# Fitting a minibinder to a hemerythrin-like protein

How do you cover a greasy patch without stranding the polar groups around it? The target, a hemerythrin-like domain-containing protein from Hydrogenophaga, poses this problem with a helical surface where leucines and valines lie among tyrosines, glutamines and charged side chains.

Target sequence: MNPGADEGADGPLVWDDRLDSGVLAIDLQHRVLFQLLQRVASIQPADSGTALDEVLAQLQTYADYHFRYEEAWMLRQQADATTHAQHLRLHSGFVERLSAMKLQLEQGRLTILDLERFLRRWLIGHILEQDMPIIRRVQAQAPAS

Starting binder, 88 residues: LFKKVLKKYKKILENGKFKNKKIKKTAKKKYKKALKKLNEIAGGDDDDLDQLDDVDDFDLLKQPGFDDFQDALVEVVEYMSEDLGISQ

Predicted starting complex, target first:
Amino acid sequence: MNPGADEGADGPLVWDDRLDSGVLAIDLQHRVLFQLLQRVASIQPADSGTALDEVLAQLQTYADYHFRYEEAWMLRQQADATTHAQHLRLHSGFVERLSAMKLQLEQGRLTILDLERFLRRWLIGHILEQDMPIIRRVQAQAPAS
Amino acid sequence: LFKKVLKKYKKILENGKFKNKKIKKTAKKKYKKALKKLNEIAGGDDDDLDQLDDVDDFDLLKQPGFDDFQDALVEVVEYMSEDLGISQ
């Protein structure tokens, strides 16, 4: 017997110091996204209708805000056109994937746990593998004071 | 989250080294704007951060004025972290 709904859905999404980049506005926005993901992880299957829709709408809205800020920040910091285009594609791909998974959830073909796992992997991977290398390169180039 | 960030920058305004008085004055103005916006969406009527201890961050994100607050907060963070050279 597997009462999967009561396992806490992979435990809490816990902020890790490796996610802190030192660009404080970006770090703040990543922490907001983290809290929205924690909210998704906390939604009980019995309460998943309107509550889940609301959290996912806020997540998408805030992700759009964050993506635009990050893209503008990268342009100010000398990111090239290829890097900028790559981030646009990644951001669009996330939105498309989230919409598809939300529909599959409504049809009973995914669990909230599956969705949370995707969002967690995407956010952490995006920060560590794509945002962080650019930020660290910019920081290494910045003059003192 | 948002309360913690504003408390951090309140301490920096009180104790931080600023390049000159104009920069500190501008930073304080931006901080006060962000705090005012936060209190408007959280239902507070004063500058006291302690009234926000019980406010869920998700409830703030849902408020119509959250975008204005977020913009004001980002301005504080950018101004005080990038333009001021605060490291101590």

Structures and outcomes alike are computed, not measured, with each effect resting on a model's assessment of the interface. Every mutant is made from, and compared with, the best design so far. Changes are always in the binder, and target residues are marked as such.

## 1. Positions 1, 9, 66 and 77

Good or bad for predicted binding: aspartate in place of Leu1, methionine in place of Tyr9, tyrosine in place of Phe66 and arginine in place of Val77?

Result: Very bad, with no reliable pose. Leu1 lies against target Leu28, Arg31, Val32 and Gln35, and Val77 against target Leu24 and Ala25. Charges plausibly suit neither greasy spot, though the other changes may contribute.

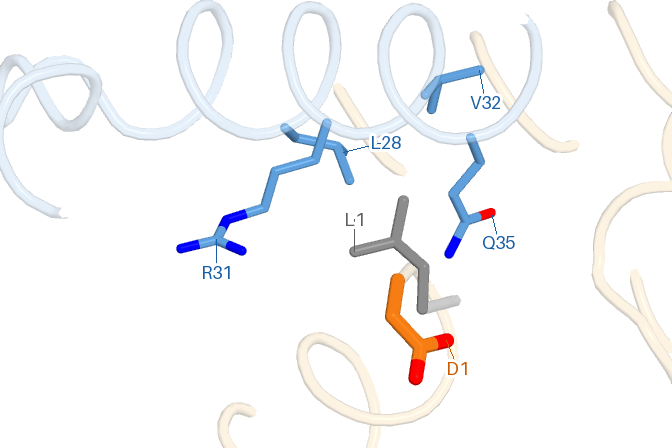
Aspartate in place of Leu1, laid onto the earlier pose near target Leu28 and Val32, with the old side chain gray, the new one orange and target residues blue. Only one of the repeated predictions is pictured each time, with dashes for its possible hydrogen bonds; the text goes by what most predictions agree on, which may be fewer bonds.

## 2. Positions 8 and 78

Is the binder predicted to bind better or worse with glutamine in place of Lys8 and arginine in place of Glu78?

Result: Far worse, and the model cannot place it confidently. Lys8 only grazes the target, whereas Glu78 hydrogen-bonds to target Tyr69 and pairs with target Arg76. Setting arginine beside arginine may be part of the trouble.

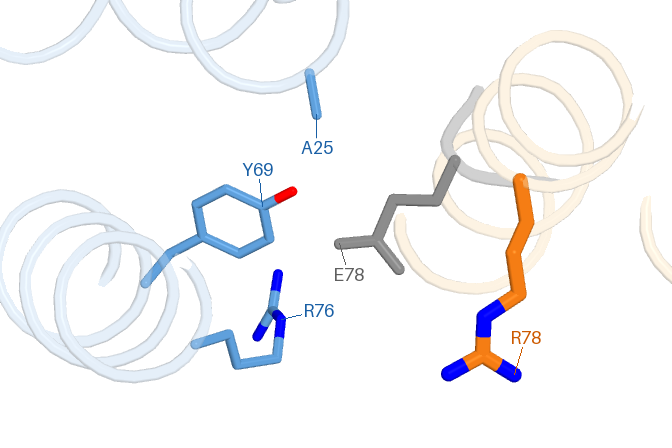
Arginine in place of Glu78, laid onto the earlier pose near target Tyr69 and Arg76.

## 3. Positions 2 and 58

Do tryptophan in place of Phe2 and glutamate in place of Phe58 tend to improve or spoil modelled binding?

Result: They spoil it badly, leaving no trustworthy pose. Phe58 covers target Leu36 and Val55 close to target Glu54, an unpromising home for an acid. Tryptophan might also crowd target Val32, where Phe2 rests.

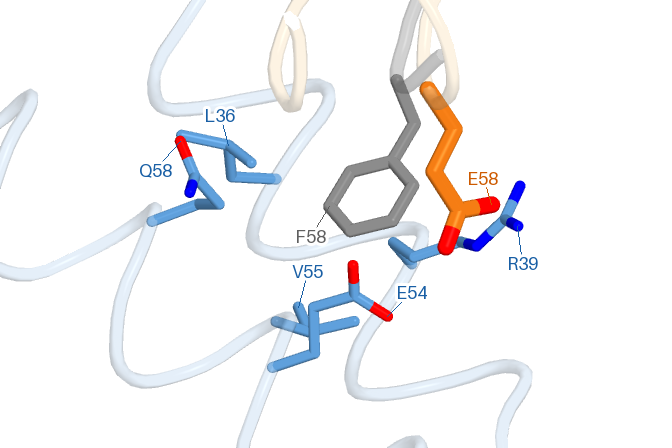
Glutamate in place of Phe58, laid onto the earlier pose near target Leu36, Glu54 and Val55.

## 4. Positions 78 and 81

Are isoleucine in place of Glu78 and methionine in place of Ser81 enhancing, neutral or detrimental for predicted affinity?

Result: Strongly detrimental, with no dependable pose. Isoleucine cannot reproduce the hydrogen bond to target Tyr69, and methionine may be too long for serine's spot against target Leu24.

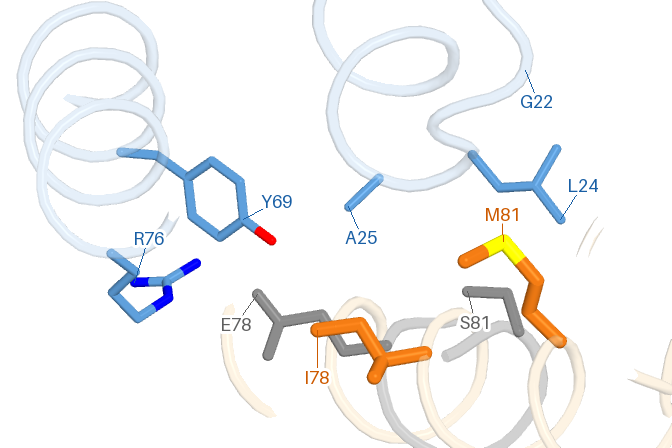
Isoleucine in place of Glu78 and methionine in place of Ser81, near target Leu24, Tyr69 and Arg76.

## 5. Positions 58 and 78

Suppose leucine is present in place of Phe58 and proline in place of Glu78. Is a poorer binder expected?

Result: Yes, a much poorer one, whose position is uncertain. Leucine keeps position 58 hydrophobic. Proline is the likelier cause, since it removes glutamate's polar contacts and tends to break a helix.

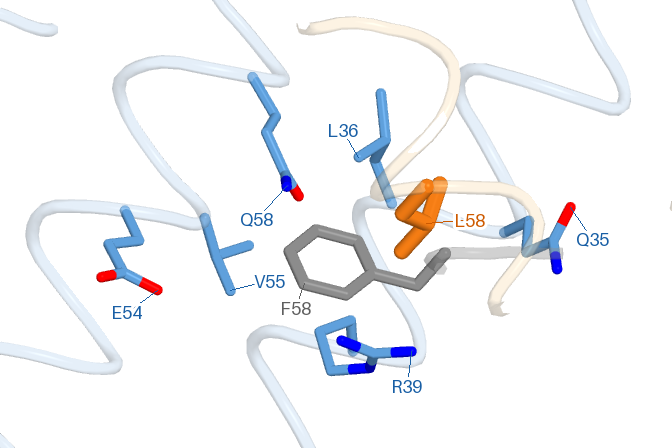
Leucine in place of Phe58, near target Leu36, Arg39 and Val55.

## 6. Positions 61 and 62

Good or bad for predicted binding: methionine in place of both Leu61 and Lys62?

Result: Good, and both changes are carried forward. Met61 keeps leucine's contacts with target Val32 and Leu36, reaches target Gln35 and forms a backbone hydrogen bond to target Gln58. Met62 gives up lysine's salt bridge to target Glu54 but lies against it and target Gln58, which binder Phe58 stops touching. Flexible nonpolar chains seem to suit this edge of the patch.

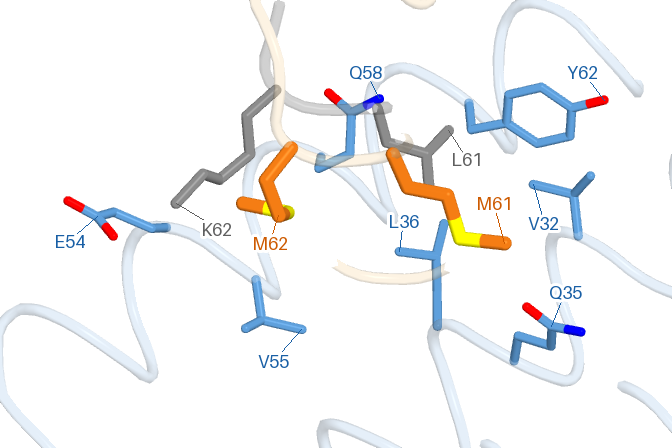
Methionine in place of Leu61 and Lys62, near target Val32, Leu36, Glu54 and Gln58.

## 7. Positions 67 and 80

Is binding predicted to be better or worse with tyrosine in place of both Asp67 and Met80?

Result: Better, so both changes stay. Asp67 hardly reaches the target, but Tyr67 settles against target Thr61, Tyr62 and Tyr65 and hydrogen-bonds to the backbone of that Tyr62. Binder Asp71 gains a backbone hydrogen bond to target Tyr65, while Met61 loses target Gln35. Position 80 makes no lasting contact, so the ring at 67 is the likelier source of the gain.

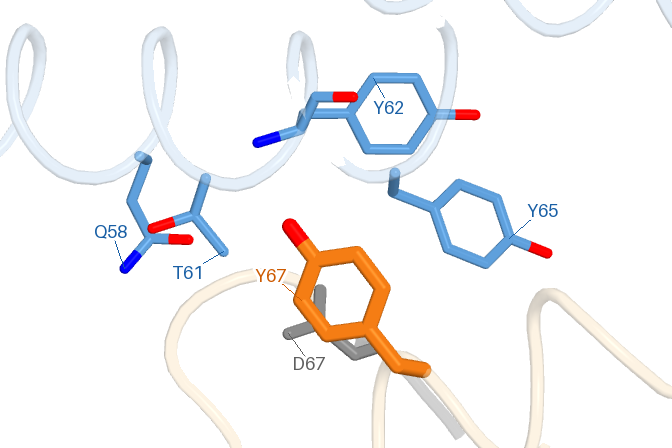
Tyrosine in place of Asp67, near target Thr61, Tyr62 and Tyr65.

## 8. Positions 1 and 57

Do tyrosine in place of Leu1 and arginine in place of Asp57 improve or spoil modelled binding?

Result: They tend to spoil it. Arg57 preserves the hydrogen bond to target Gln35 and packs against it. Tyr1, however, loses target Leu28, Arg31 and Val32, suggesting that the ring fits leucine's niche poorly.

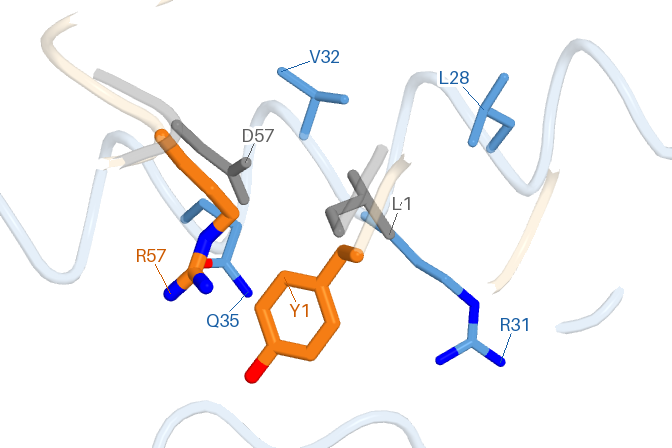
Tyrosine in place of Leu1 and arginine in place of Asp57, near target Val32 and Gln35.

## 9. Positions 5, 9, 61 and 70

How would you classify the predicted effect on affinity of methionine in place of Val5, isoleucine in place of Tyr9, serine in place of Met61 and asparagine in place of Gln70?

Result: Strongly detrimental. Met5 gains packing on target Leu28, Ile9 sits clear of the target, and Asn70 keeps glutamine's contacts. The conspicuous loss is at Ser61, which is probably too small and polar to cover target Val32 and Leu36.

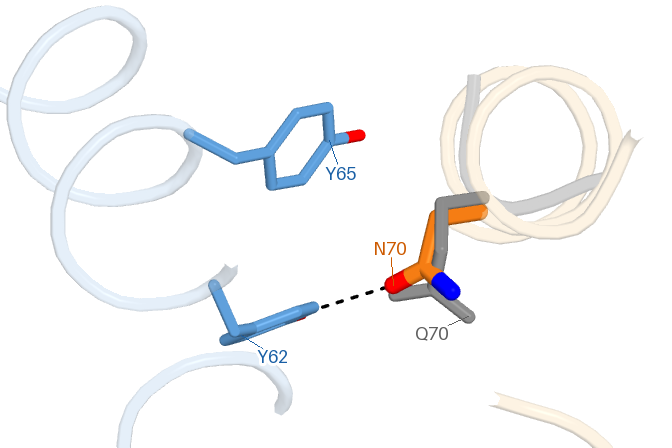
Asparagine in place of Gln70, near target Tyr62 and Tyr65.

## 10. Positions 56 and 67

Suppose phenylalanine is present in place of both Asp56 and Tyr67. Is a poorer binder expected?

Result: Yes, a far poorer one. The salt bridge from position 56 to target Arg39 disappears. Phe67 still packs well but lacks the hydroxyl to bond with the backbone of target Tyr62. Binder Phe58 also slips off target Leu36, and new packing elsewhere apparently cannot compensate.

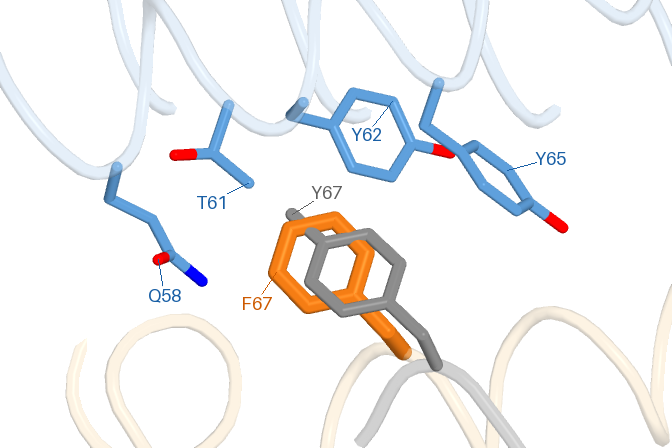
Phenylalanine in place of Tyr67, near target Thr61, Tyr62 and Tyr65.

## 11. Positions 1 and 58

Good or bad for predicted binding: methionine in place of Leu1 and leucine in place of Phe58?

Result: Neither, and the changes are not kept. Met1 retains leucine's contacts except target Leu28, while Leu58 reaches less far than the ring but holds target Leu36 and Arg39. Aliphatic substitutes seem tolerable here, which strengthens the case against proline in mutant 5.

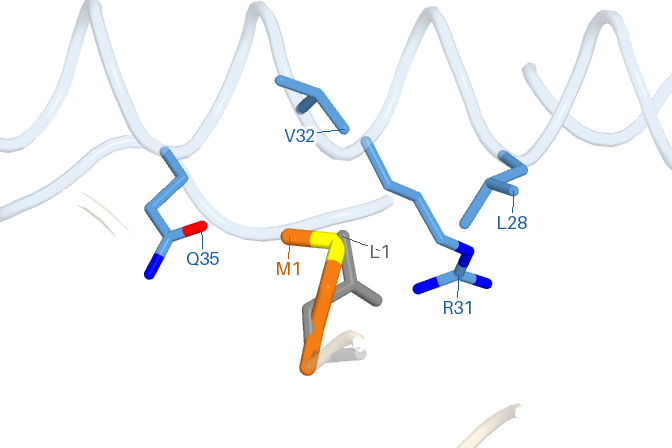
Methionine in place of Leu1, near target Leu28, Arg31, Val32 and Gln35.

## 12. Positions 12, 14, 15 and 74

Is binding predicted to be better or worse with valine in place of Ile12, lysine in place of both Glu14 and Asn15, and leucine in place of Val74?

Result: Better, and all four are carried forward. Only position 74 touches the target steadily. Valine reaches target Tyr69, whereas leucine also meets target Ala25, Gln29 and Tyr65, probably filling spare room. Binder Glu78 loses its salt bridge to target Arg76, so that pairing appears dispensable.

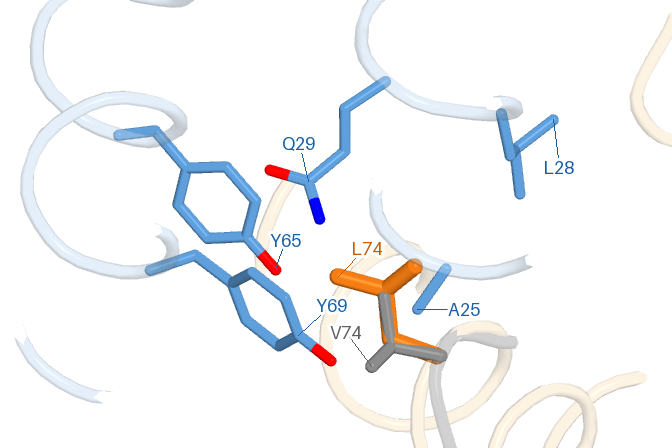
Leucine in place of Val74, near target Ala25, Gln29, Tyr65 and Tyr69.

## 13. Positions 9, 20, 62 and 67

Do leucine in place of Tyr9, aspartate in place of Asn20, lysine in place of Met62 and phenylalanine in place of Tyr67 improve or spoil modelled binding?

Result: They tend to spoil it. Leu9 and Asp20 make no lasting contact. Lys62 restores the salt bridge to target Glu54 but loses methionine's packing, and Phe67 again lacks the hydrogen bond to target Tyr62. Either loss could matter.

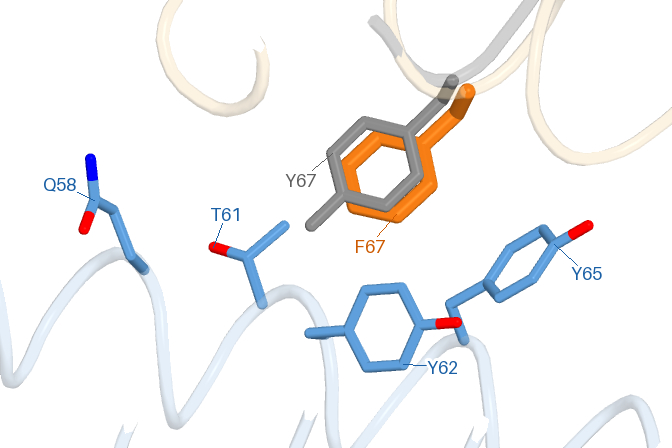
Phenylalanine in place of Tyr67, near target Gln58, Thr61, Tyr62 and Tyr65.

## 14. Positions 5 and 70

Are leucine in place of Val5 and tyrosine in place of Gln70 enhancing, neutral or detrimental for predicted affinity?

Result: Strongly detrimental, with no convincing pose. Val5 only brushes target Leu28, but Gln70 nestles against target Tyr62 and Tyr65, hydrogen-bonding to the former. Another ring may not fit there.

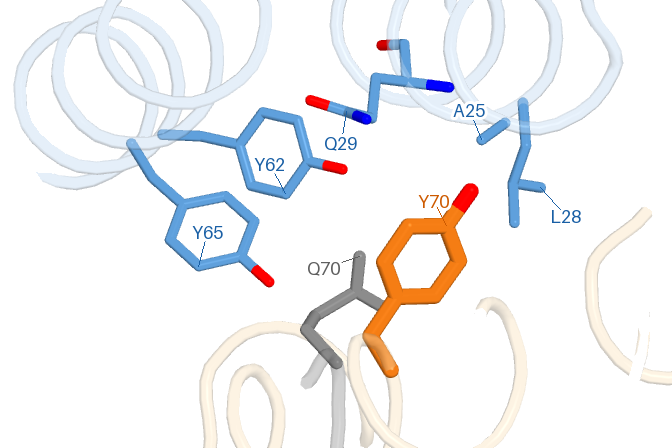
Tyrosine in place of Gln70, laid onto the earlier pose near target Tyr62 and Tyr65.

## 15. Positions 74 and 86

Suppose phenylalanine is present in place of Leu74 and tyrosine in place of Ile86. Is a poorer binder expected?

Result: Yes, a poorer one. Tyr86 makes no steady contact, and Phe74 adds target Leu28 to leucine's partners. Yet binder Leu1 loses target Val32 and Gln35, and binder Asp57 loses its hydrogen bond to that glutamine. The larger ring may shift the binder at the expense of distant contacts.

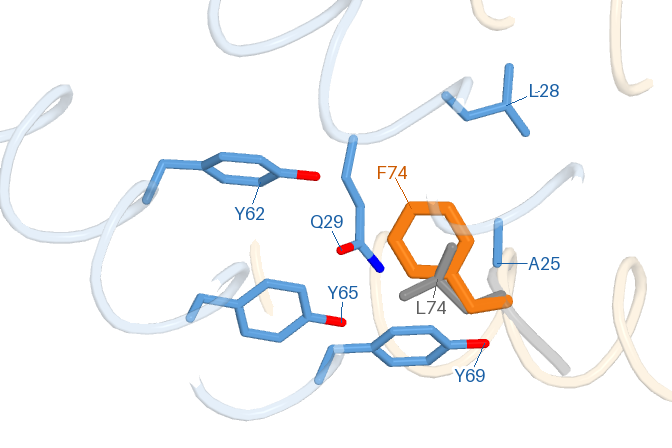
Phenylalanine in place of Leu74, near target Ala25, Leu28, Tyr65 and Tyr69.

## 16. Positions 66 and 74

Good or bad for predicted binding: aspartate in place of Phe66 and valine in place of Leu74?

Result: Very bad, and no reliable pose emerges. Earlier designs dock with Val74, so suspicion falls on Asp66, which puts a charge where a ring rests against target Tyr62.

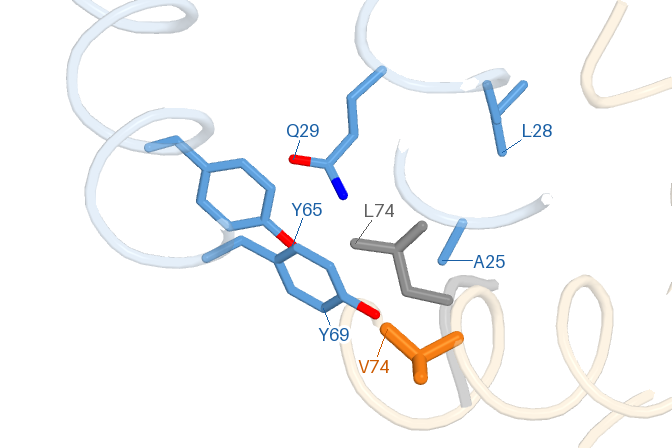
Valine in place of Leu74, laid onto the earlier pose near target Ala25, Gln29 and Tyr69.

## 17. Positions 9, 58, 78 and 86

Is binding predicted to be better or worse with glutamine in place of both Tyr9 and Phe58, and arginine in place of both Glu78 and Ile86?

Result: Worse. Positions 9 and 86 sit clear of the target. Gln58 of the binder merely skims the patch around target Leu36, and binder Asp56 loses its salt bridge. Arg78 gives up target Tyr69 and approaches the like charge of target Arg76. A pose survives, so this arginine may not fully explain mutant 2.

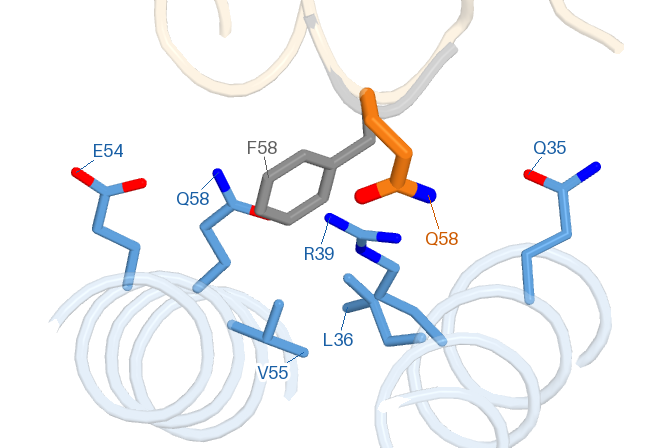
Glutamine in place of Phe58, near target Leu36, Arg39 and Val55.

## 18. Positions 1, 2, 9 and 56

Do threonine in place of Leu1, leucine in place of Phe2, phenylalanine in place of Tyr9 and glutamate in place of Asp56 improve or spoil modelled binding?

Result: They spoil it badly. Thr1 only grazes target Gln35, Leu2 moves from target Val32 to Leu28, and Phe9 makes no steady contact. Glu56 keeps the charge but loses the salt bridge to target Arg39, suggesting that geometry matters too.

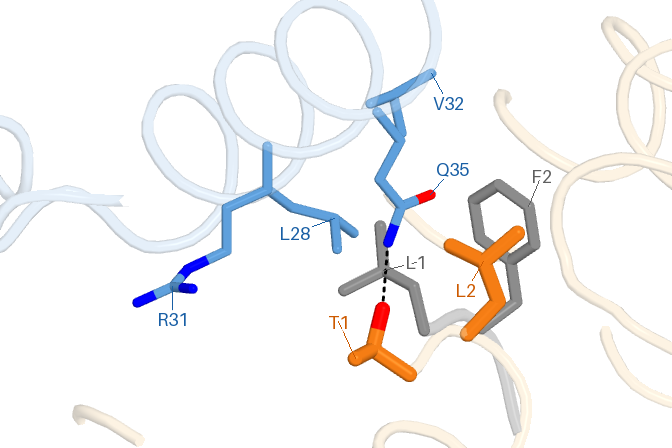
Threonine in place of Leu1 and leucine in place of Phe2, near target Leu28, Val32 and Gln35.

## 19. Positions 1 and 66

How would you classify the predicted effect on affinity of methionine in place of both Leu1 and Phe66?

Result: Strongly detrimental, with the pose left unresolved. Met1 is tolerated in mutant 11, which points to Met66. Phenylalanine's modest contact with target Tyr62 hardly explains so large an effect; the ring may also support the binder's own fold.

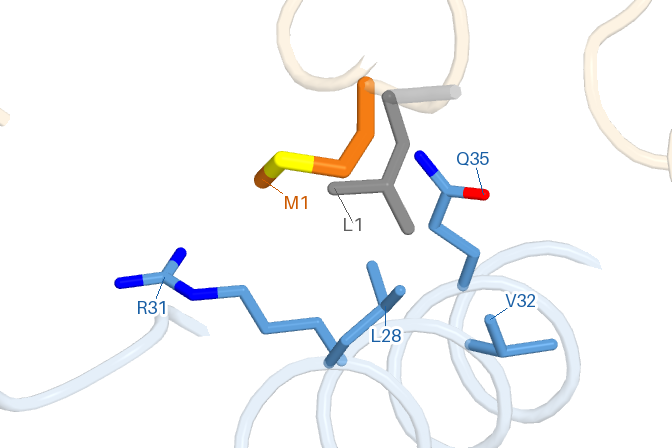
Methionine in place of Leu1, laid onto the earlier pose near target Leu28 and Val32.

## What this target wants

The best design overall is mutant 12, which also carries the changes from mutants 6 and 7. Its modelled interface is confident, and it is predicted to bind far better than the start.

Final binder: LFKKVLKKYKKVLKKGKFKNKKIKKTAKKKYKKALKKLNEIAGGDDDDLDQLDDVDDFDLMMQPGFYDFQDALLEVVEYYSEDLGISQ

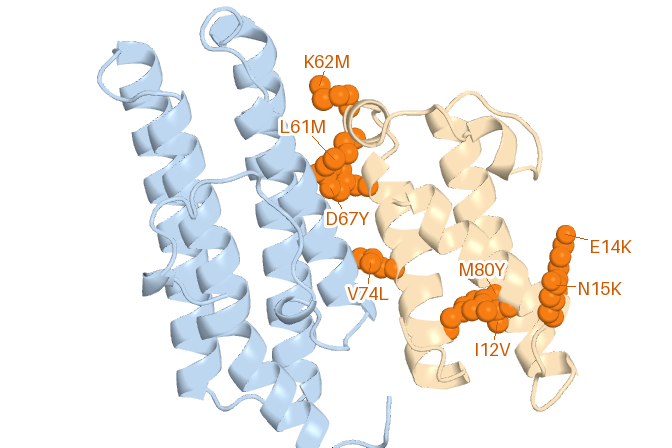
The final complex, with the target pale blue, the binder pale orange and side chains that differ from the start as orange spheres.

Because changes come in groups, lessons about single positions remain inferences. The predictions favor nonpolar cover for target Leu28, Val32 and Leu36, supplied by binder Leu1, Phe2, Phe58, Met61 and Leu73, with Met62 alongside. Methionine at 1 and leucine at 58 appear acceptable together.

Against the target's tyrosines, they favor phenylalanine at binder position 66, tyrosine with its hydroxyl at 67, a slim amide at 70 and leucine at 74. Around the edge, they favor keeping binder Asp56 paired with target Arg39, and binder Asp71 and Glu78 hydrogen-bonded to target Tyr65 and Tyr69.

The predictions argue against charged or small polar side chains on the greasy patch, bulky rings at binder positions 1, 70 and 74, proline or arginine at 78, and replacing Phe66.